# Designing a nanobody against Enterocin A Immunity

The target is the Enterocin A Immunity protein from Leuconostoc fallax.

Target sequence: MNKKDTALFSAIDIAYNDPDVKDNADLARILLNSAKALENGVNRQTIKTKLNNAIVGYSLTHNMKLPAAIVKLHQIISPSAEFSRGIPAIGQWLSR

Starting nanobody, with both chains numbered sequentially: QVQLVESGGGSVQPGGSLRLSCVVSGYTYRLFIVGWFRQVPGKGLEWVSGILWNGGTTYYADSVKGRFTISQDNAKNTVYLQMNSLKPEDTAMYYCAALITPPYTGSLKEYWGKGTQVTVSS

The predicted pose of the binder on its target:
């Protein structure tokens, strides 16, 4: 794995080993699937996108409950729009 | 002292439309996720729709896809739920909820509104 892949893997591993995540079967599965995909050579940005969607989906289907360790992981893999350097076609000026 | 206030509920006939609003007052540093939920008395809470505040990515339960649209107005800390083609089974108390990070902690906290009633009947 390259340096960026290793950093992503490490961030996932830190979240996975948090007590509030490790004992949560649904969250543990989400993180393990992302780690396996990264080891199998899946594109890092694809993994970040899928992981973010799974985290949001978990929160929404669990009455807005989300462990702090998962919030930290989300912030690492998907910085806020204020931190984005690209020009998204529907970026912050299209905040619907 | 964060508060979520829903409005826009009411009674409509099948096929009608309503627009719900959720205003977040007492704004903190970061809204993360805002969602709409609904509950029929005697049943569990059902997730309806959600929006990721930064970037504005939207999410919908299968039962409402194509009929409901969630949107946001960042300047007013407001989330909307446009409900079209309403059916009697959409009758419920609708709640908004938000995950918010207070300015001086890293902890997320969920906040819930008191709800607004939607009734779809002849």
């Amino acid at each position: 794995m390259n340096k960026k892949d290793t950093a992503l893997f490490s961030a996932i591993d830190i979240a996975y080993n948090d007590p509030d995540v490790k004992d949560n079967a649904d969250l543990a599965r989400i993180l393990l699937n992302s780690a396996k995909a990264l080891e199998n050579g899946v594109n890092r940005q694809t993994i970040k996108t899928k992981l973010n969607n799974a985290i949001v989906g978990y929160s929404l289907t669990h009455n807005m409950k989300l462990p702090a360790a998962i919030v930290k992981l989300h912030q690492i893999i998907s910085p806020s729009a204020e931190f984005s350097r690209g020009i998204p076609a529907i970026g912050q000026w299209l905040s619907r | 002292q964060v508060q979520l206030v829903e409005s826009g509920g009411g009674s409509v006939q099948p096929g009608g439309s309503l627009r719900l609003s959720c205003v977040v007052s007492g704004y903190t540093y970061r809204l993360f996720i805002v969602g709409w939920f609904r509950q029929v008395p005697g049943k569990g809470l059902e997730w309806v729709s959600g929006i990721l505040w930064n970037g504005g990515t939207t999410y919908y339960a299968d039962s409402v896809k194509g009929r409901f649209t969630i949107s946001q107005d960042n300047a007013k800390n407001t989330v909307y739920l446009q409900m079209n083609s309403l059916k009697p089974e959409d009758t419920a108390m609708y709640y908004c909820a938000a995950l918010i990070t207070p300015p001086y902690t890293g902890s997320l906290k969920e906040y819930w509104g008191k709800g607004t009633q939607v009734t779809v009947s002849s």

All structures and outcomes here are computed predictions, and none has been checked in the lab.

1. What happens when the nanobody takes Gly35 to Leu, Asn54 to Leu and Leu99 to Tyr? Gly35 grazes the target's Leu60 and Met64, Asn54 rests on Ser80, and Leu99 lies against Met64 and Leu66. The variant is predicted to bind far worse and has no reliable pose. Added bulk near the target's Met64 may be responsible, though no substitution is tested alone.

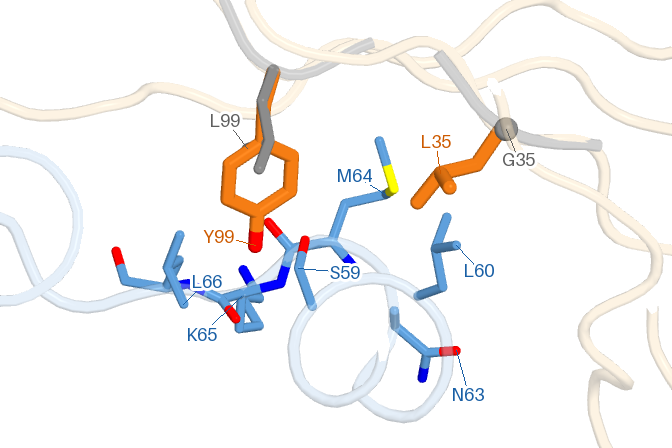
Nanobody Leu99 to Tyr and Gly35 to Leu near Leu60, Met64 and Leu66, with old side chains gray, new ones orange and target residues blue. Throughout, dashed lines are the polar contacts of just the one model drawn; the text goes by what most predictions agree on, which may be fewer bonds.

2. How do Tyr29 to Phe, Gly55 to Asp and Ser107 to Pro fare? None of the old residues touches the target consistently. The result is a predicted gain, and this becomes the parent sequence. Phe29 brushes the target's Phe83, Pro107 brushes Val71 and Gln75, and Asp55 has no steady partner. The nanobody also shifts, bringing its Leu45 onto Asn63 and moving its Leu108 from Val71 to His74, so the benefit may lie in the overall fit.

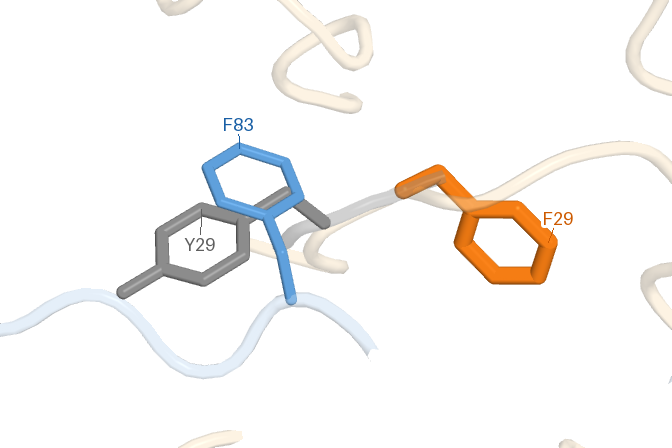
Nanobody Tyr29 to Phe beside the target's Phe83.

3. What does Ile33 to Ala do alone? This CDR1 isoleucine sits against the target's Val56, Leu60 and Met64. The modelled interaction gets stronger, and the variant is the new parent sequence. Ala33 keeps only Leu60, but the pose adjusts: the nanobody's Leu52 reaches Asn53, its Thr105 reaches Ser80, and its Leu99 trades Leu66 for Val56. A smaller side chain probably lets its neighbours settle against the target helix.

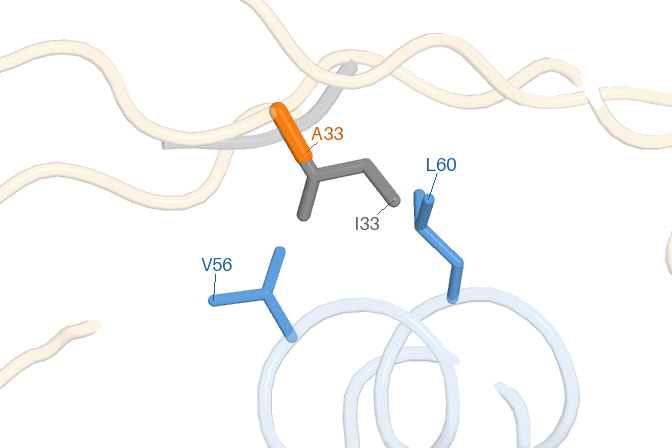
Nanobody Ile33 to Ala with the target's Val56 and Leu60.

4. What about Leu99 to Val, Tyr104 to Arg and Leu108 to Ile, all in CDR3? Leu99 covers the target's Val56 and Met64, Tyr104 skims Gln92, and Leu108 leans on His74. This is a large predicted loss. Arg104 finds Ile87 and Ile108 keeps His74, but Val99 no longer reaches Val56, and a backbone hydrogen bond between the nanobody's Thr105 and the target's Gln75 disappears. Either loss could contribute.

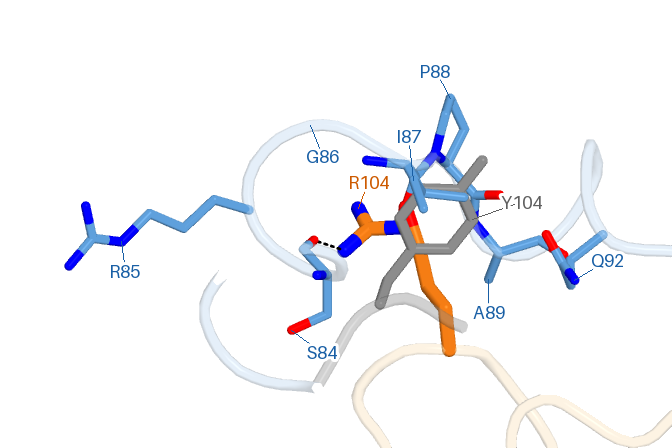
Nanobody Tyr104 to Arg near the target's Ile87 and Gln92.

5. How does Phe32 to Arg compare? The CDR1 ring lies across the target's Asn52, Val56 and His74. The variant ranks worse. Arg32 retains Val56 and hydrogen-bonds to Ser78 but gives up Asn52 and His74, suggesting that a broad aromatic face suits this surface better than a flexible, charged chain.

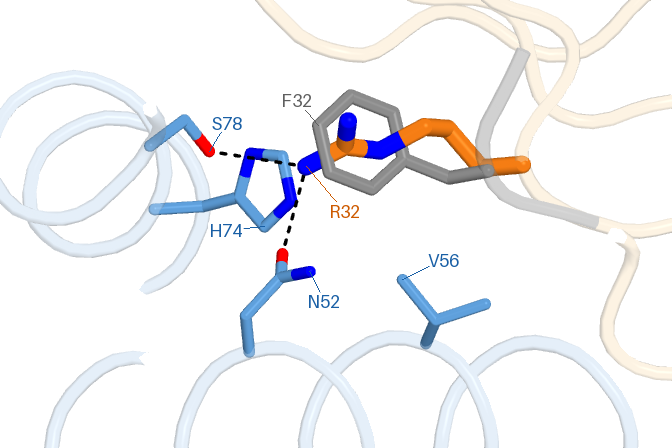
Nanobody Phe32 to Arg among the target's Asn52, Val56, His74 and Ser78.

6. What comes of Gly35 to Ile, Asn54 to Trp and Ala98 to Val? All make only glancing contact: Gly35 with the target's Leu60 and Met64, Asn54 with Asn52 and Asn53, and Ala98 with Met64. The combination is expected to hurt badly, and no dependable pose emerges. Each substitution adds volume, so crowding is plausible, though where is unclear.

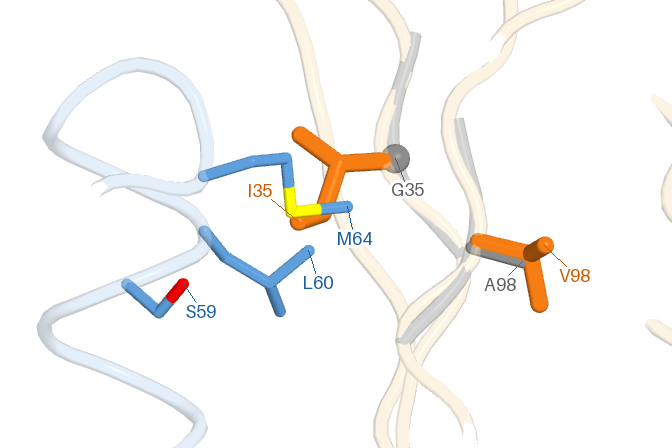
Nanobody Gly35 to Ile and Ala98 to Val near the target's Leu60 and Met64.

7. And Ala98 to Leu by itself? The alanine just reaches the target's Met64. Predicted binding is far worse, with no trustworthy placement of the nanobody. Leucine may not fit at the base of CDR3, a reminder that light contact need not mean spare room.

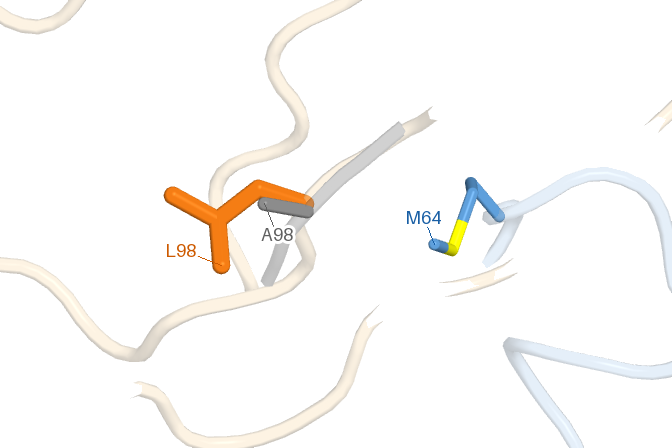
Nanobody Ala98 to Leu beside the target's Met64.

8. What follows from Arg30 to Val, Ala97 to Tyr and Pro103 to Ala? Arg30 forms a salt bridge with the target's Glu82, Ala97 sits against Met64, and Pro103 has no lasting contact. The variant ranks far worse and its pose is uncertain. Valine cannot form the salt bridge and tyrosine may crowd Met64, but these effects cannot be separated.

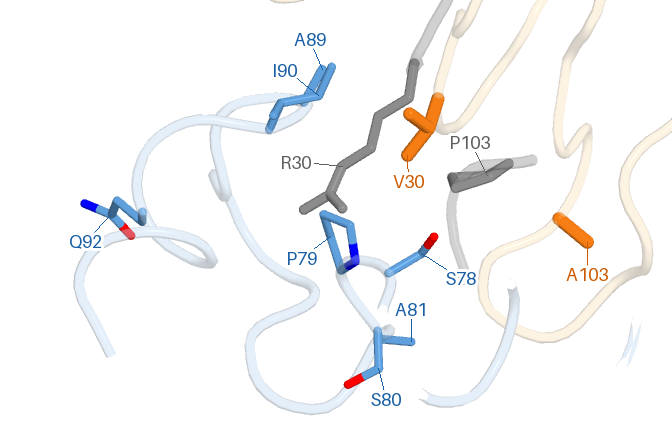
Nanobody Arg30 to Val and Pro103 to Ala, with target residues including Ser80, Ala81 and Gln92.

9. What does Leu99 to Val do without other substitutions? In the parent sequence, the leucine spans the target's Val56 and Met64. The modelled interaction gets much weaker. Val99 holds only Met64, so reach appears to matter as well as hydrophobicity. This substitution could by itself account for the outcome of variant 4.

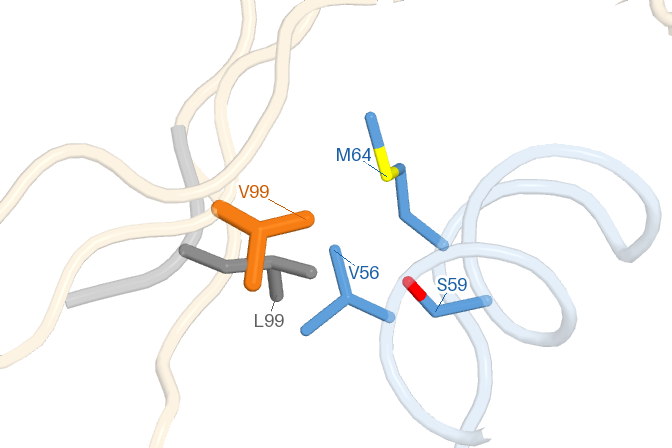
Nanobody Leu99 to Val with the target's Val56 and Met64.

10. Where does Gly50 to Glu lead? This CDR2 glycine lightly touches the target's Leu60. The predicted loss is large, and the complex has no well-defined pose. Glycine probably leaves space for Leu60 that a side chain would invade, and burying a charge there would add to the cost.

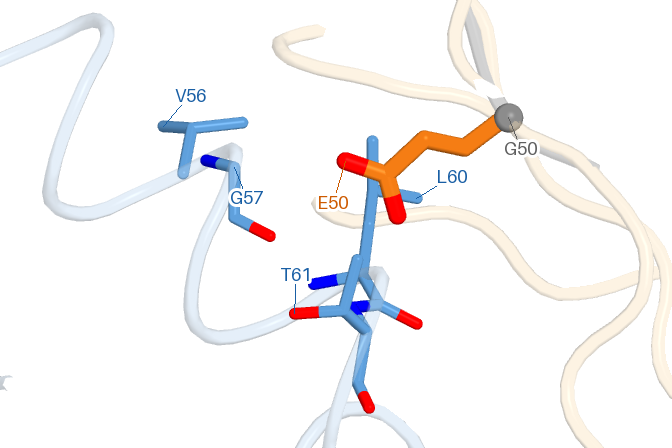
Nanobody Gly50 to Glu facing the target's Val56, Gly57, Leu60 and Thr61.

11. What if the earlier substitution at 107 is reversed, Pro107 to Ser? The proline rests on the target's Gln75. Predicted binding is about the same, and the parent sequence keeps its proline. Ser107 only brushes Gln75, and the nanobody's Thr105 leaves Ser80, so neither close contact seems essential.

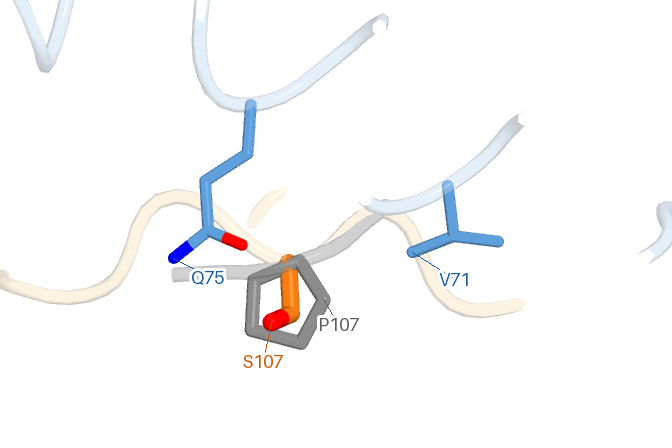
Nanobody Pro107 to Ser near the target's Val71 and Gln75.

12. How about Tyr27 to Asp, Gly50 to His and Glu110 to Ser? Tyr27 has no regular partner, Gly50 grazes the target's Leu60, and Glu110 lies against Met64. This variant is predicted to bind much worse. Ser110 keeps Met64 and His50 presses on Leu60, but the pose moves, and the nanobody's Ala33 loses Leu60 while its Leu52 loses Val56. That fits a need for space at position 50, although the other substitutions may contribute.

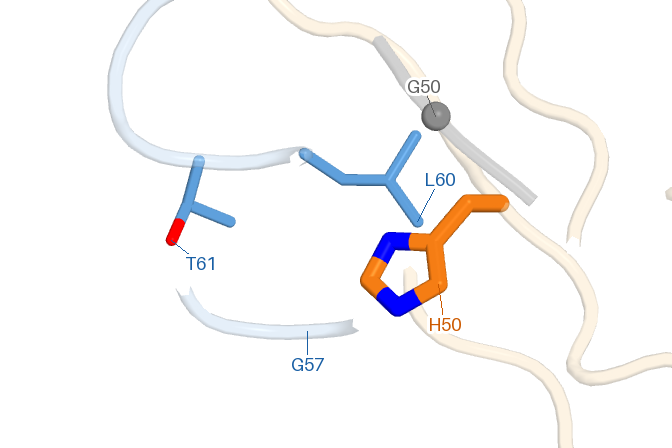
Nanobody Gly50 to His with the target's Gly57, Leu60 and Thr61.

13. What is the effect of Phe29 to Leu, Gly50 to Asp and Leu52 to Pro? Phe29 skims the target's Glu82 and Arg85, Gly50 skims Leu60, and Leu52 contacts Asn53 and Val56. The variant ranks far worse, without a credible pose. A side chain at 50 is again a suspect, and proline could also distort the CDR2 backbone.

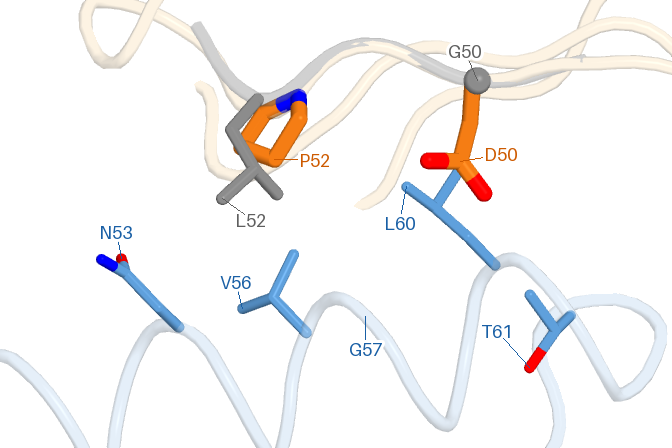
Nanobody Leu52 to Pro and Gly50 to Asp near the target's Asn53, Val56 and Leu60.

14. How do Phe29 to His, Pro103 to Leu and Leu108 to Gly play out? Phe29 is marginally in touch with the target's Glu82 and Arg85, Pro103 has no steady contact, and Leu108 sits on His74. Together they are expected to hurt greatly, and the pose becomes unreliable. Glycine removes the side chain that met His74, and both CDR3 substitutions may loosen the loop.

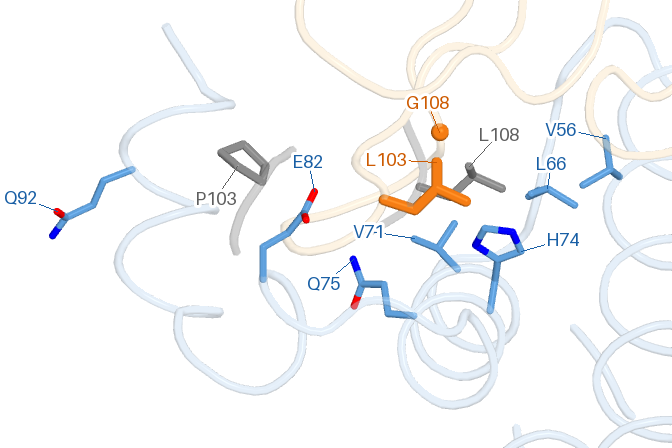
Nanobody Leu108 to Gly and Pro103 to Leu, with target residues including Val71, His74 and Gln92.

15. What happens with Ala33 to Met, Asp55 to His and Gly106 to His? Ala33 rests on the target's Leu60, while Asp55 brushes Asn53 and Gly106 brushes Gln75. The outcome is a large predicted loss. Met33 touches Val56, Leu60 and Met64, as isoleucine did, and the histidines contact little. The pose shifts, and the nanobody's Phe32, Leu45 and Leu52 lose Asn52, Asn63 and Asn53 respectively. Bulk at 33 may prop the surfaces apart, though it is not isolated here.

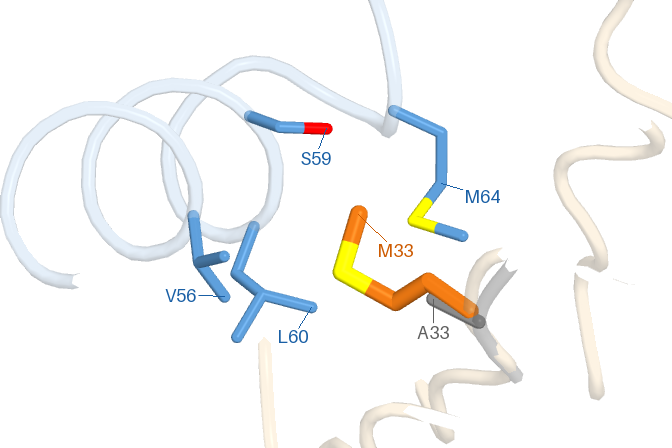
Nanobody Ala33 to Met among the target's Val56, Leu60 and Met64.

16. What do Phe29 to Asp, Lys109 to Gln and Glu110 to Pro bring? Phe29 grazes the target's Glu82 and Arg85, Lys109 has no stable contact, and Glu110 lies on Met64. The variant is predicted to bind better and becomes the parent sequence. Pro110 stays on Met64, Asp29 and Gln109 have no steady partners, and the nanobody's Thr105 leaves Ser80. These contacts do not explain the gain, though proline might stiffen CDR3.

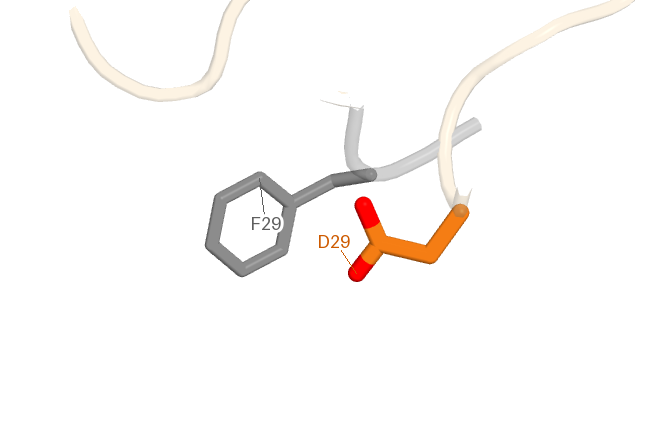
Nanobody Phe29 to Asp, with no target residue close enough to be drawn.

17. What results from Leu52 to Thr, Thr101 to His and Pro110 to Trp? Leu52 lies against the target's Asn53 and Val56, Thr101 just meets His74, and Pro110 sits on Met64. The modelled interaction gets far weaker. His101 contacts His74 and Gln75, and Trp110 covers Leu60 and Met64 and hydrogen-bonds to Ser59. However, Thr52 makes only light contact, and the shifted pose pulls the nanobody's Phe37 and Leu45 off Asn63, breaking a backbone hydrogen bond. The new contacts apparently fail to make up for the old.

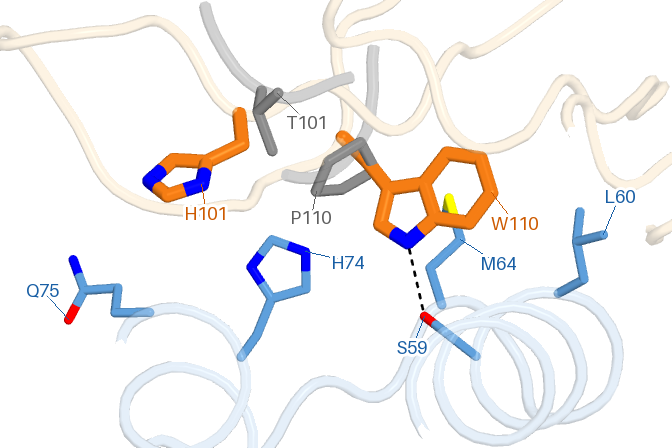
Nanobody Pro110 to Trp and Thr101 to His, with the target's Ser59, Leu60, Met64, His74 and Gln75.

The best design is variant 16, which ranks far better than the start and has a confidently predicted interface. It carries Tyr29 to Asp, Ile33 to Ala, Gly55 to Asp, Ser107 to Pro, Lys109 to Gln and Glu110 to Pro.

Final sequence: QVQLVESGGGSVQPGGSLRLSCVVSGYTDRLFAVGWFRQVPGKGLEWVSGILWNDGTTYYADSVKGRFTISQDNAKNTVYLQMNSLKPEDTAMYYCAALITPPYTGPLQPYWGKGTQVTVSS

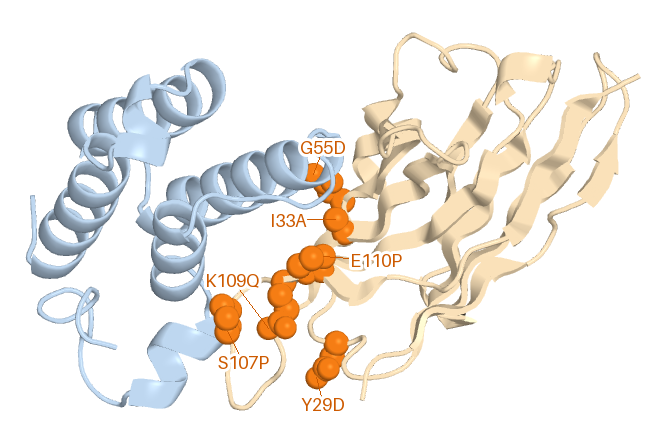
The final complex, with the target pale blue, the nanobody pale orange and side chains that differ from the start as orange spheres.

For this target, the predictions favor a close, mostly hydrophobic fit around its Val56, Leu60 and Met64. On the nanobody, that means a leucine at 99 long enough to span Val56 and Met64, and an aromatic Phe32 across Asn52, Val56 and His74. Leu52 on Asn53 and Val56, and Leu108 on His74, support them. Trp47 and Tyr59 cover the target's Leu60 and Thr61, while Phe37, Ala97, Pro110 and Trp112 surround Met64. Hydrogen bonds link the nanobody's Leu45 backbone to Asn63, its Trp47 to the Leu60 backbone, and its Asn54 to Asn53.

The predictions also favor small residues among these larger ones: alanine at 33 and 98, glycine at 50 and, on evidence from combined substitutions only, Gly35 and Ala97. Position 107 accepts proline or serine. They weigh against filling the small positions, putting a charge at 50 or arginine at 32, shortening Leu99, and adding contacts that displace the existing fit.